The starting design is a nanobody modelled against an ABM domain-containing protein from Gammaproteobacteria. Its CDR2 and adjoining framework lie along a target strand, while CDR3 reaches a neighbouring helix. Every structure and outcome here is computed, and none comes from a laboratory measurement.

Target sequence: MNQTNTVFEILKWKSKSEVSDEQMISAVNVMVADLTTLQGFLNQTLYKDSNGFWVDVYYWETEQNAHDSNGAMADKASFKDLMGLTRA

Starting nanobody: QVQLQESGGGLEQAGDSLRLSCAASGLTFSTASMGWFRQAPGKEREFVAYINNNGMRMYYTNSVKGRFTISRDNAKNTVYLQMNSLKPEDTAVYYCARSDDSYVLFNPEDVAYWGQGTQVTVSS

Computed backbone of the complex, before any changes:
Amino acid sequence: MNQTNTVFEILKWKSKSEVSDEQMISAVNVMVADLTTLQGFLNQTLYKDSNGFWVDVYYWETEQNAHDSNGAMADKASFKDLMGLTRA
Amino acid sequence: QVQLQESGGGLEQAGDSLRLSCAASGLTFSTASMGWFRQAPGKEREFVAYINNNGMRMYYTNSVKGRFTISRDNAKNTVYLQMNSLKPEDTAVYYCARSDDSYVLFNPEDVAYWGQGTQVTVSS
Repeated sequence: MNQTNTVFEILKWKSKSEVSDEQMISAVNVMVADLTTLQGFLNQTLYKDSNGFWVDVYYWETEQNAHDSNGAMADKASFKDLMGLTRA
Repeated sequence: QVQLQESGGGLEQAGDSLRLSCAASGLTFSTASMGWFRQAPGKEREFVAYINNNGMRMYYTNSVKGRFTISRDNAKNTVYLQMNSLKPEDTAVYYCARSDDSYVLFNPEDVAYWGQGTQVTVSS
């Protein structure tokens, strides 16, 4: 394995005002279960920064894996449900 | 016509910080994905960072993890690269890049528009 080829992806968002931290964490965990089935998925870390943004960091073995994940997740209920909890 | 103008390059010492800017002209900046590539002498142009149109999704090559941050200001039609903890191996010409079709800009062949580049030199 060549770690210099890994890519990391950062998603950053704020939740809708009525969404609790527990709801957001739960929705992200459901989406991660789908992510773990994808080729090249290595790891994920979720946190909330000091400005109140949720930040989700994903690690992928290759750039192609990260690219392909966008199409693979676009129609997943888990991704759509998560996006329904975020501000536009 | 889309034009991209980088600025902020210079000569720095290892451990220093530097912020690059890329001002974009033309309509539809807010729908475009933007990125930074770099090219060191004798090497191919390589991906550094990417940010999607609304700034929610970012990608970084592993060698800059935790040191570089890409951001954008759609009101100013500008994308930034904040470079902290600079190393001599960061020495390169840095190029701003834009995609018309919202694909992630990992490969130079997918870039629709390039800036002219700004030199960053980091001495030990």

Numbering runs sequentially along each chain, not by an antibody scheme. Binder M56, M58 and Y60 form backbone hydrogen bonds with target K12, I10 and F8, as adjacent strands do in a sheet. Between them, binder R57 and Y59 hydrogen-bond to target N70. Binder F106 rests against target V7, E63, A66 and H67. Each design edits the incumbent, the best design so far, and is compared with it.

What does M to G at position 58, in CDR2, do?

Result: Predicted affinity falls sharply. M58 lies against target I10 and bonds to its backbone, whereas the variant cannot be placed reliably. Glycine removes the side chain and adds flexibility, which probably loosens the strand pairing.

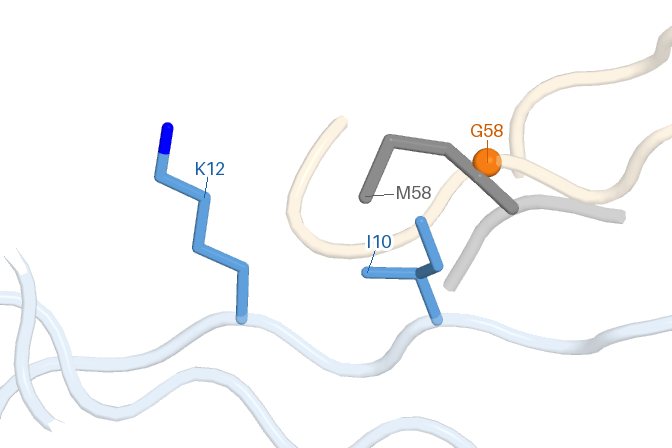
M to G at position 58, overlaid on the earlier pose by target I10 and K12, with the old side chain gray, the new orange and target residues blue. In every panel, a dashed line is a polar contact in that particular model; the text follows the consensus of the predictions, so the two can differ.

How do M to F at position 56, in CDR2, and F to L at position 106, in CDR3, fare together?

Result: This is a much poorer predicted binder. Its placement is uncertain, leaving the backbone bond to target K12 and the helix contacts in doubt. Neither edit can be blamed alone.

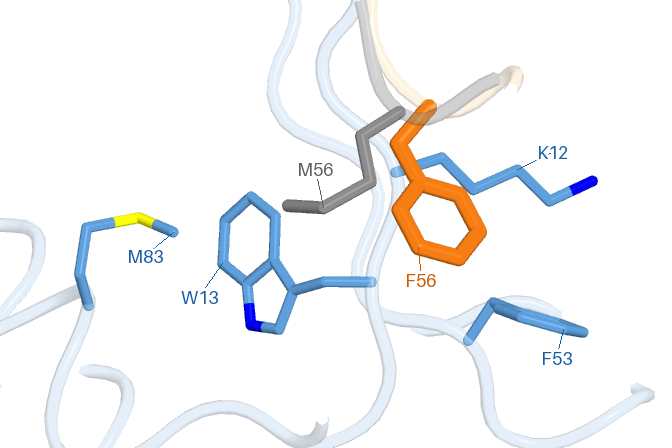
M to F at position 56, overlaid on the earlier pose by target K12, W13, F53 and M83.

What follows from M to V at position 58?

Result: The modelled interface deteriorates, and no dependable pose emerges. Valine suits strands, but may be too short to cover target I10 as methionine does.

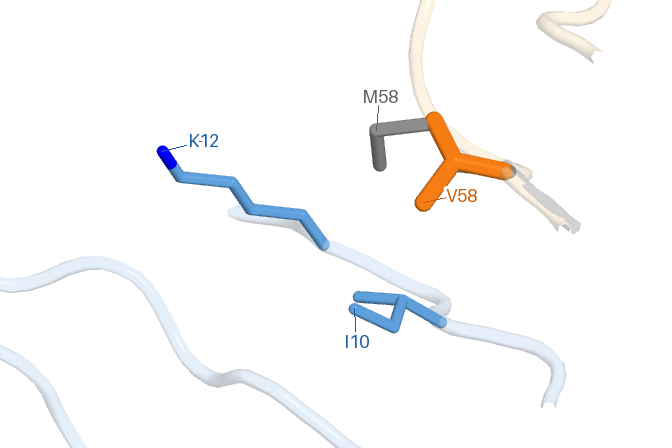
M to V at position 58, overlaid on the earlier pose by target I10 and K12.

What happens with F to Y at position 106?

Result: Predicted affinity falls, and the binding geometry becomes unclear. Tyrosine adds a hydroxyl to the ring lying against target V7 and A66, where extra length and polarity may fit badly.

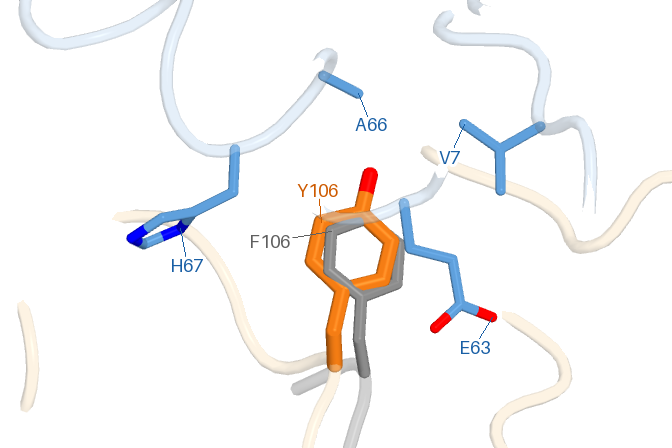
F to Y at position 106, with target V7, E63, A66 and H67.

How does M to I at position 56 compare?

Result: The design is a poorer predicted binder, with no settled pose. M56 bonds to target K12 through its backbone, and isoleucine's branch close to the main chain might disturb that pairing.

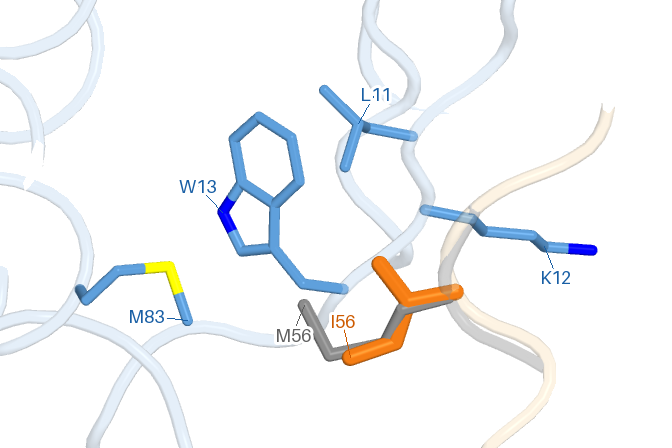
M to I at position 56, overlaid on the earlier pose by target L11, K12, W13 and M83.

What does F to N at position 106 do?

Result: The modelled interface deteriorates greatly, and the nanobody has no reliable placement. Small, polar asparagine probably cannot replace the nonpolar surface that phenylalanine offers target V7, A66 and H67.

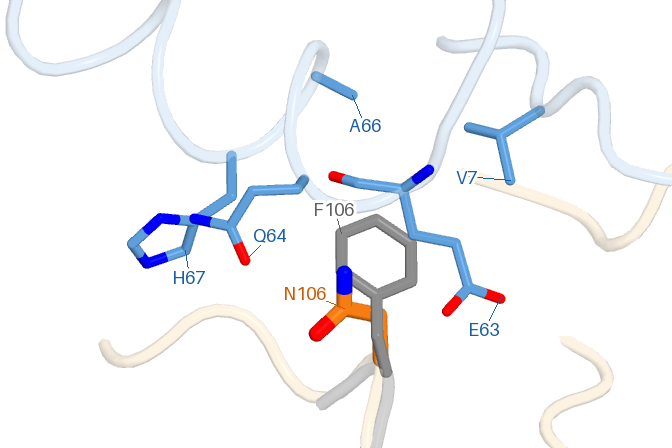
F to N at position 106, overlaid on the earlier pose by target V7, E63, A66 and H67.

What comes of M to Y at position 58 with V to L at position 111, in CDR3?

Result: Predicted affinity falls steeply, leaving the pose uncertain. M58 touches target I10, while V111 has no lasting target contact. A bulky ring might crowd the paired strands, but the two effects cannot be separated.

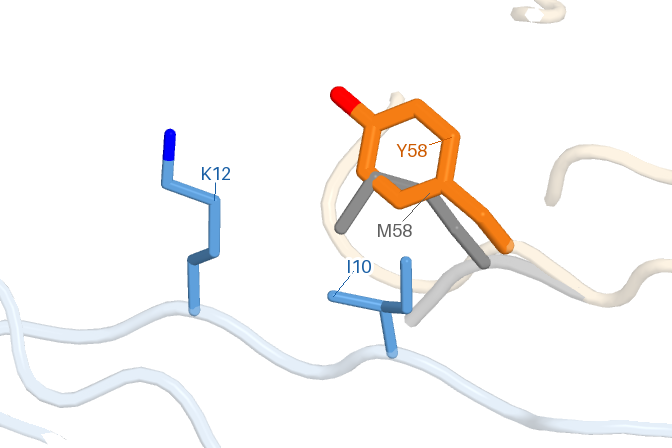
M to Y at position 58, with target I10 and K12.

How do S to N at position 99 and N to R at position 107, both in CDR3, fare?

Result: The modelled interface improves, and both edits enter the incumbent. Neither position touches the target consistently before or after, so the contacts do not explain the gain or show which edit matters.

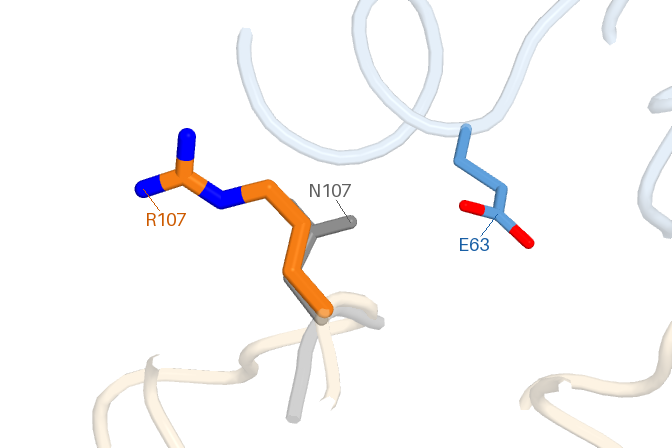
N to R at position 107, with target E63.

What is the effect of M to L at position 58?

Result: Predicted affinity falls. Leucine keeps both the backbone bond and the nonpolar contact with target I10, so these contacts offer no explanation.

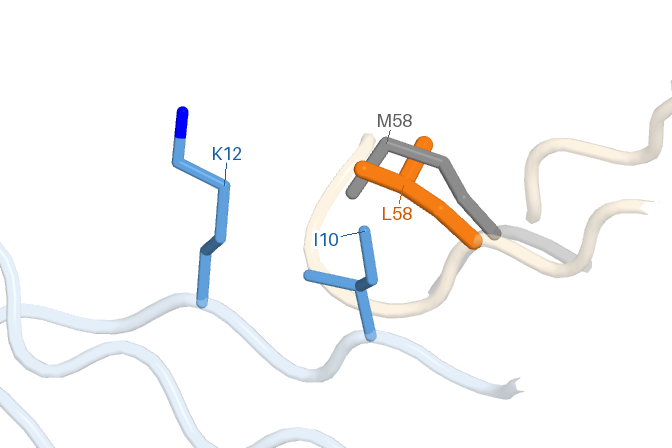
M to L at position 58, with target I10 and K12.

What about M to L at position 56?

Result: This is a poorer predicted binder. The backbone bond to target K12 survives, leaving the cause unclear.

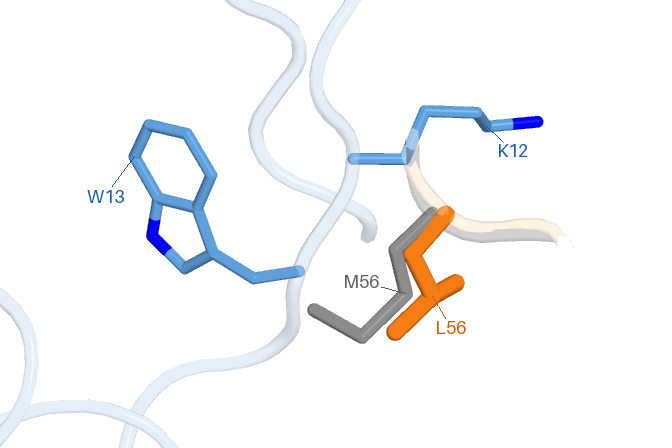
M to L at position 56, with target K12 and W13.

What happens when M to L at position 58 joins F to Y at position 106?

Result: The modelled interface deteriorates severely. In the incumbent these positions touch target I10, E63 and H67, but the variant has no trustworthy pose. Each edit has already lost alone, so both may contribute.

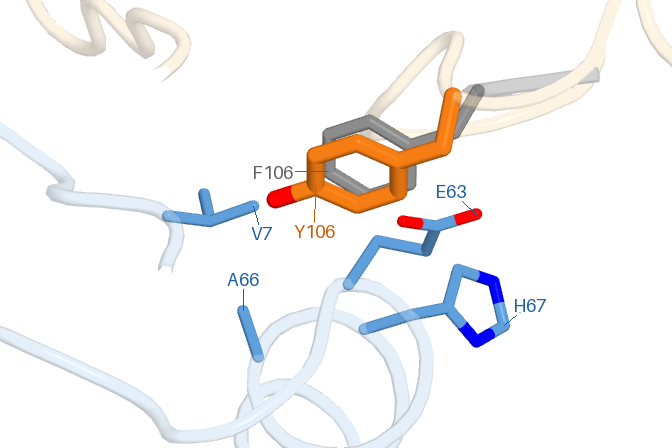
F to Y at position 106, with target V7, E63, A66 and H67.

How do R to W at position 57 and Y to F at position 59, both in CDR2, compare?

Result: Predicted affinity falls a long way, and the placement becomes doubtful. In the incumbent, binder R57 forms a salt bridge with target E9, binder Y59 hydrogen-bonds to it, and both bond to target N70. Removing the charge and the hydroxyl probably dismantles this polar network.

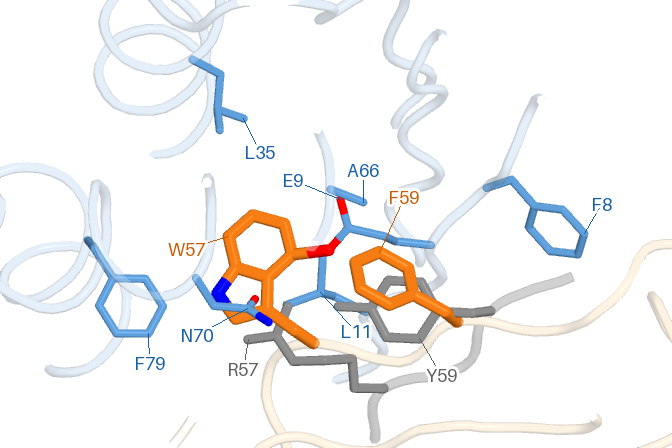
R to W at position 57 and Y to F at position 59, with target E9, L11, A66 and N70.

What does Y to H at binder position 59 do?

Result: The design is a far poorer predicted binder, without a dependable pose. Histidine can form hydrogen bonds, but may be too short to reach target E9 and N70 as tyrosine does.

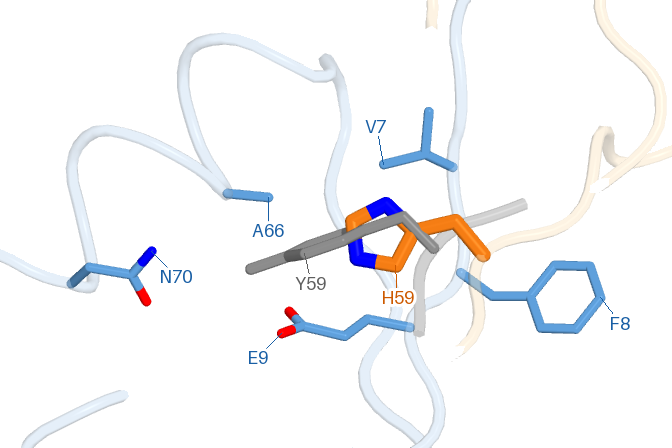
Y to H at position 59, with target E9, A66 and N70.

What follows from F to L at position 106 alone?

Result: Predicted affinity rises sharply, and the edit is carried forward. The incumbent's F106 touches target E63 and H67, whereas L106 sits against target A66 and H67. Binder F47 now meets target E63, binder M56 leans on target K12, and binder R107 hydrogen-bonds to target Q64. A smaller nonpolar side chain may let the nanobody settle closer. The earlier losing design with L106 also carried F56 and lacked N99 and R107.

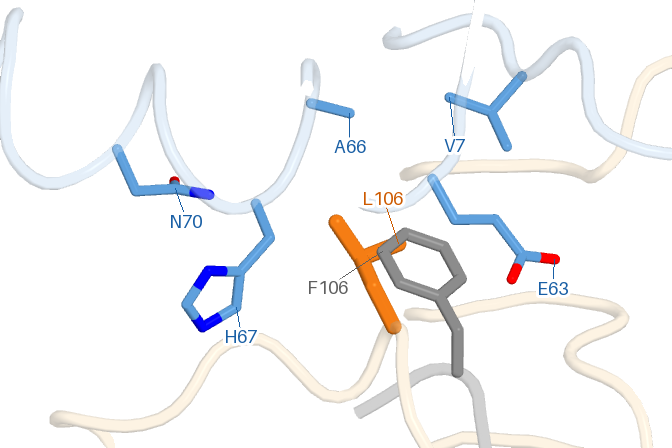
F to L at position 106, with target V7, E63, A66, H67 and N70.

How does M to L at position 58 fare on this incumbent?

Result: The design is a better predicted binder and becomes the incumbent. Contacts with target I10 persist. Binder M56 shifts from target W13 to target F53, and binder Y59 loses contact with target A66. The same edit lost when position 106 held phenylalanine, so its value appears to depend on how CDR3 seats the nanobody.

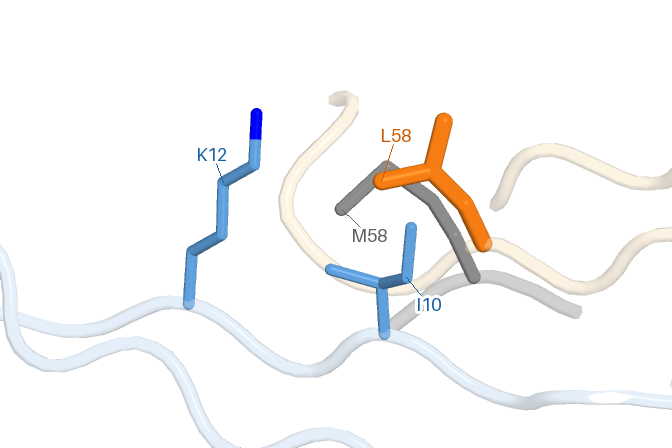
M to L at position 58, with target I10 and K12.

What comes of M to Y at position 56 with R to L at position 57?

Result: The modelled interface deteriorates markedly, and no clear pose remains. Leucine cannot reproduce arginine's bonds to target E9 and N70, and tyrosine may fit poorly where methionine meets target K12 and F53. Either could be responsible.

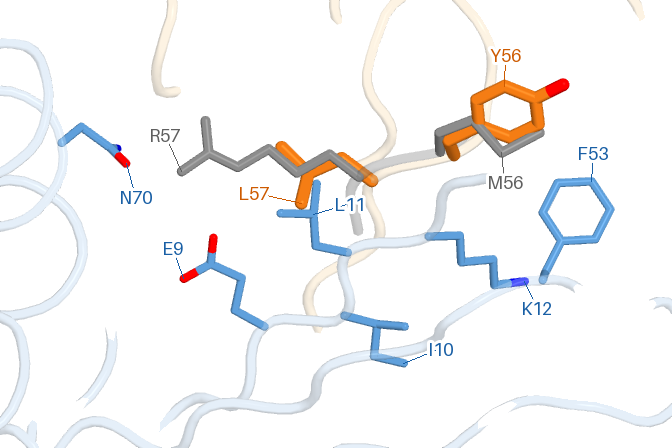
M to Y at position 56 and R to L at position 57, overlaid on the earlier pose by target E9, K12, F53 and N70.

What about M to E at position 56 with R to Y at position 107?

Result: Predicted affinity falls heavily, and the complex cannot be modelled with confidence. Glutamate could in principle pair with target K12, but is a poor match for nonpolar target F53. Tyrosine may also forfeit arginine's hydrogen bonds to target Q64 and H67.

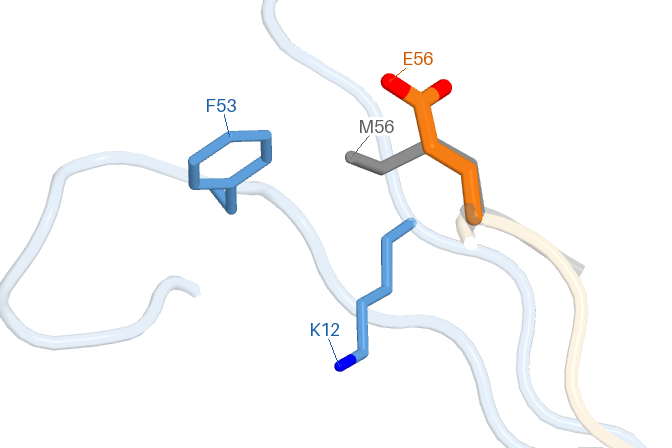
M to E at position 56, overlaid on the earlier pose by target K12 and F53.

What does L to M at position 106 do?

Result: This is a much poorer predicted binder. Methionine keeps contact with target H67 but trades target A66 for E63, and binder R107 loses its hydrogen bond and packing with target H67. Leucine's compact, branched shape may position its neighbour better.

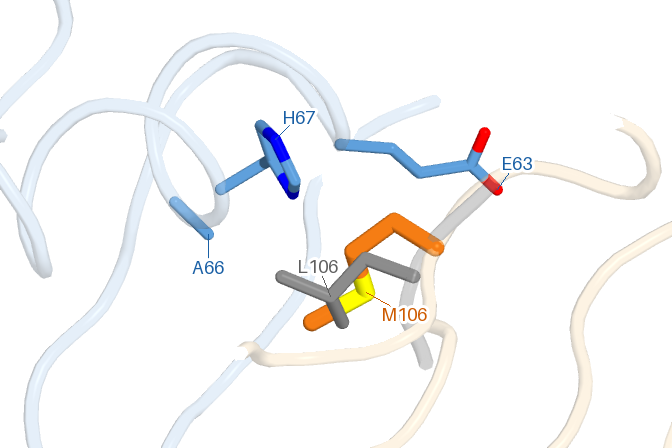
L to M at position 106, with target E63, A66 and H67.

The best design overall carries L58, N99, L106 and R107. It is a far better predicted binder than the start, with a confidently modelled interface.

Final nanobody: QVQLQESGGGLEQAGDSLRLSCAASGLTFSTASMGWFRQAPGKEREFVAYINNNGMRLYYTNSVKGRFTISRDNAKNTVYLQMNSLKPEDTAVYYCARNDDSYVLLRPEDVAYWGQGTQVTVSS

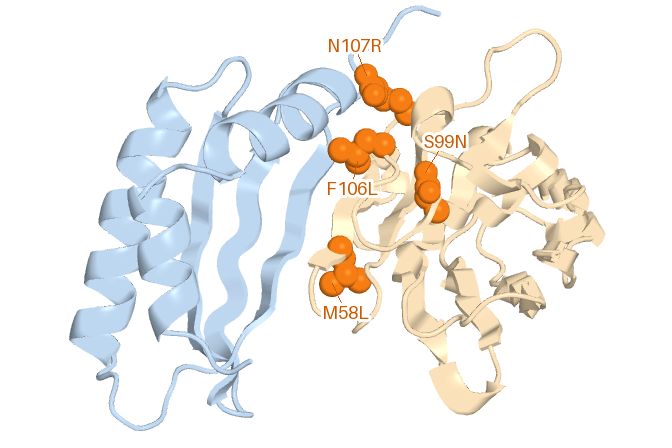
The final complex, with the target pale blue, the binder pale orange and side chains that differ from the start as orange spheres.

The predictions favor a binder that pairs its backbone with the target strand through positions 56, 58 and 60, supported by framework residues F47, N62 and K65. Flexible methionine is preferred at 56. Position 58 suits a medium-sized nonpolar side chain against target I10: methionine alongside F106, leucine alongside L106. Binder R57 and Y59 supply a positive charge and a hydroxyl for target E9. At the helix, the predictions favor leucine at 106 against target A66 and H67, with binder R107 bonding to target Q64 and H67, although the benefit of R107 is never separated from that of N99.

The predictions disfavor glycine or valine at 58, isoleucine or leucine at 56, histidine at 59, and tyrosine, asparagine or methionine at 106. Designs that replace R57 or put an aromatic ring at 56 or 58 also fare badly, though each carries a second edit.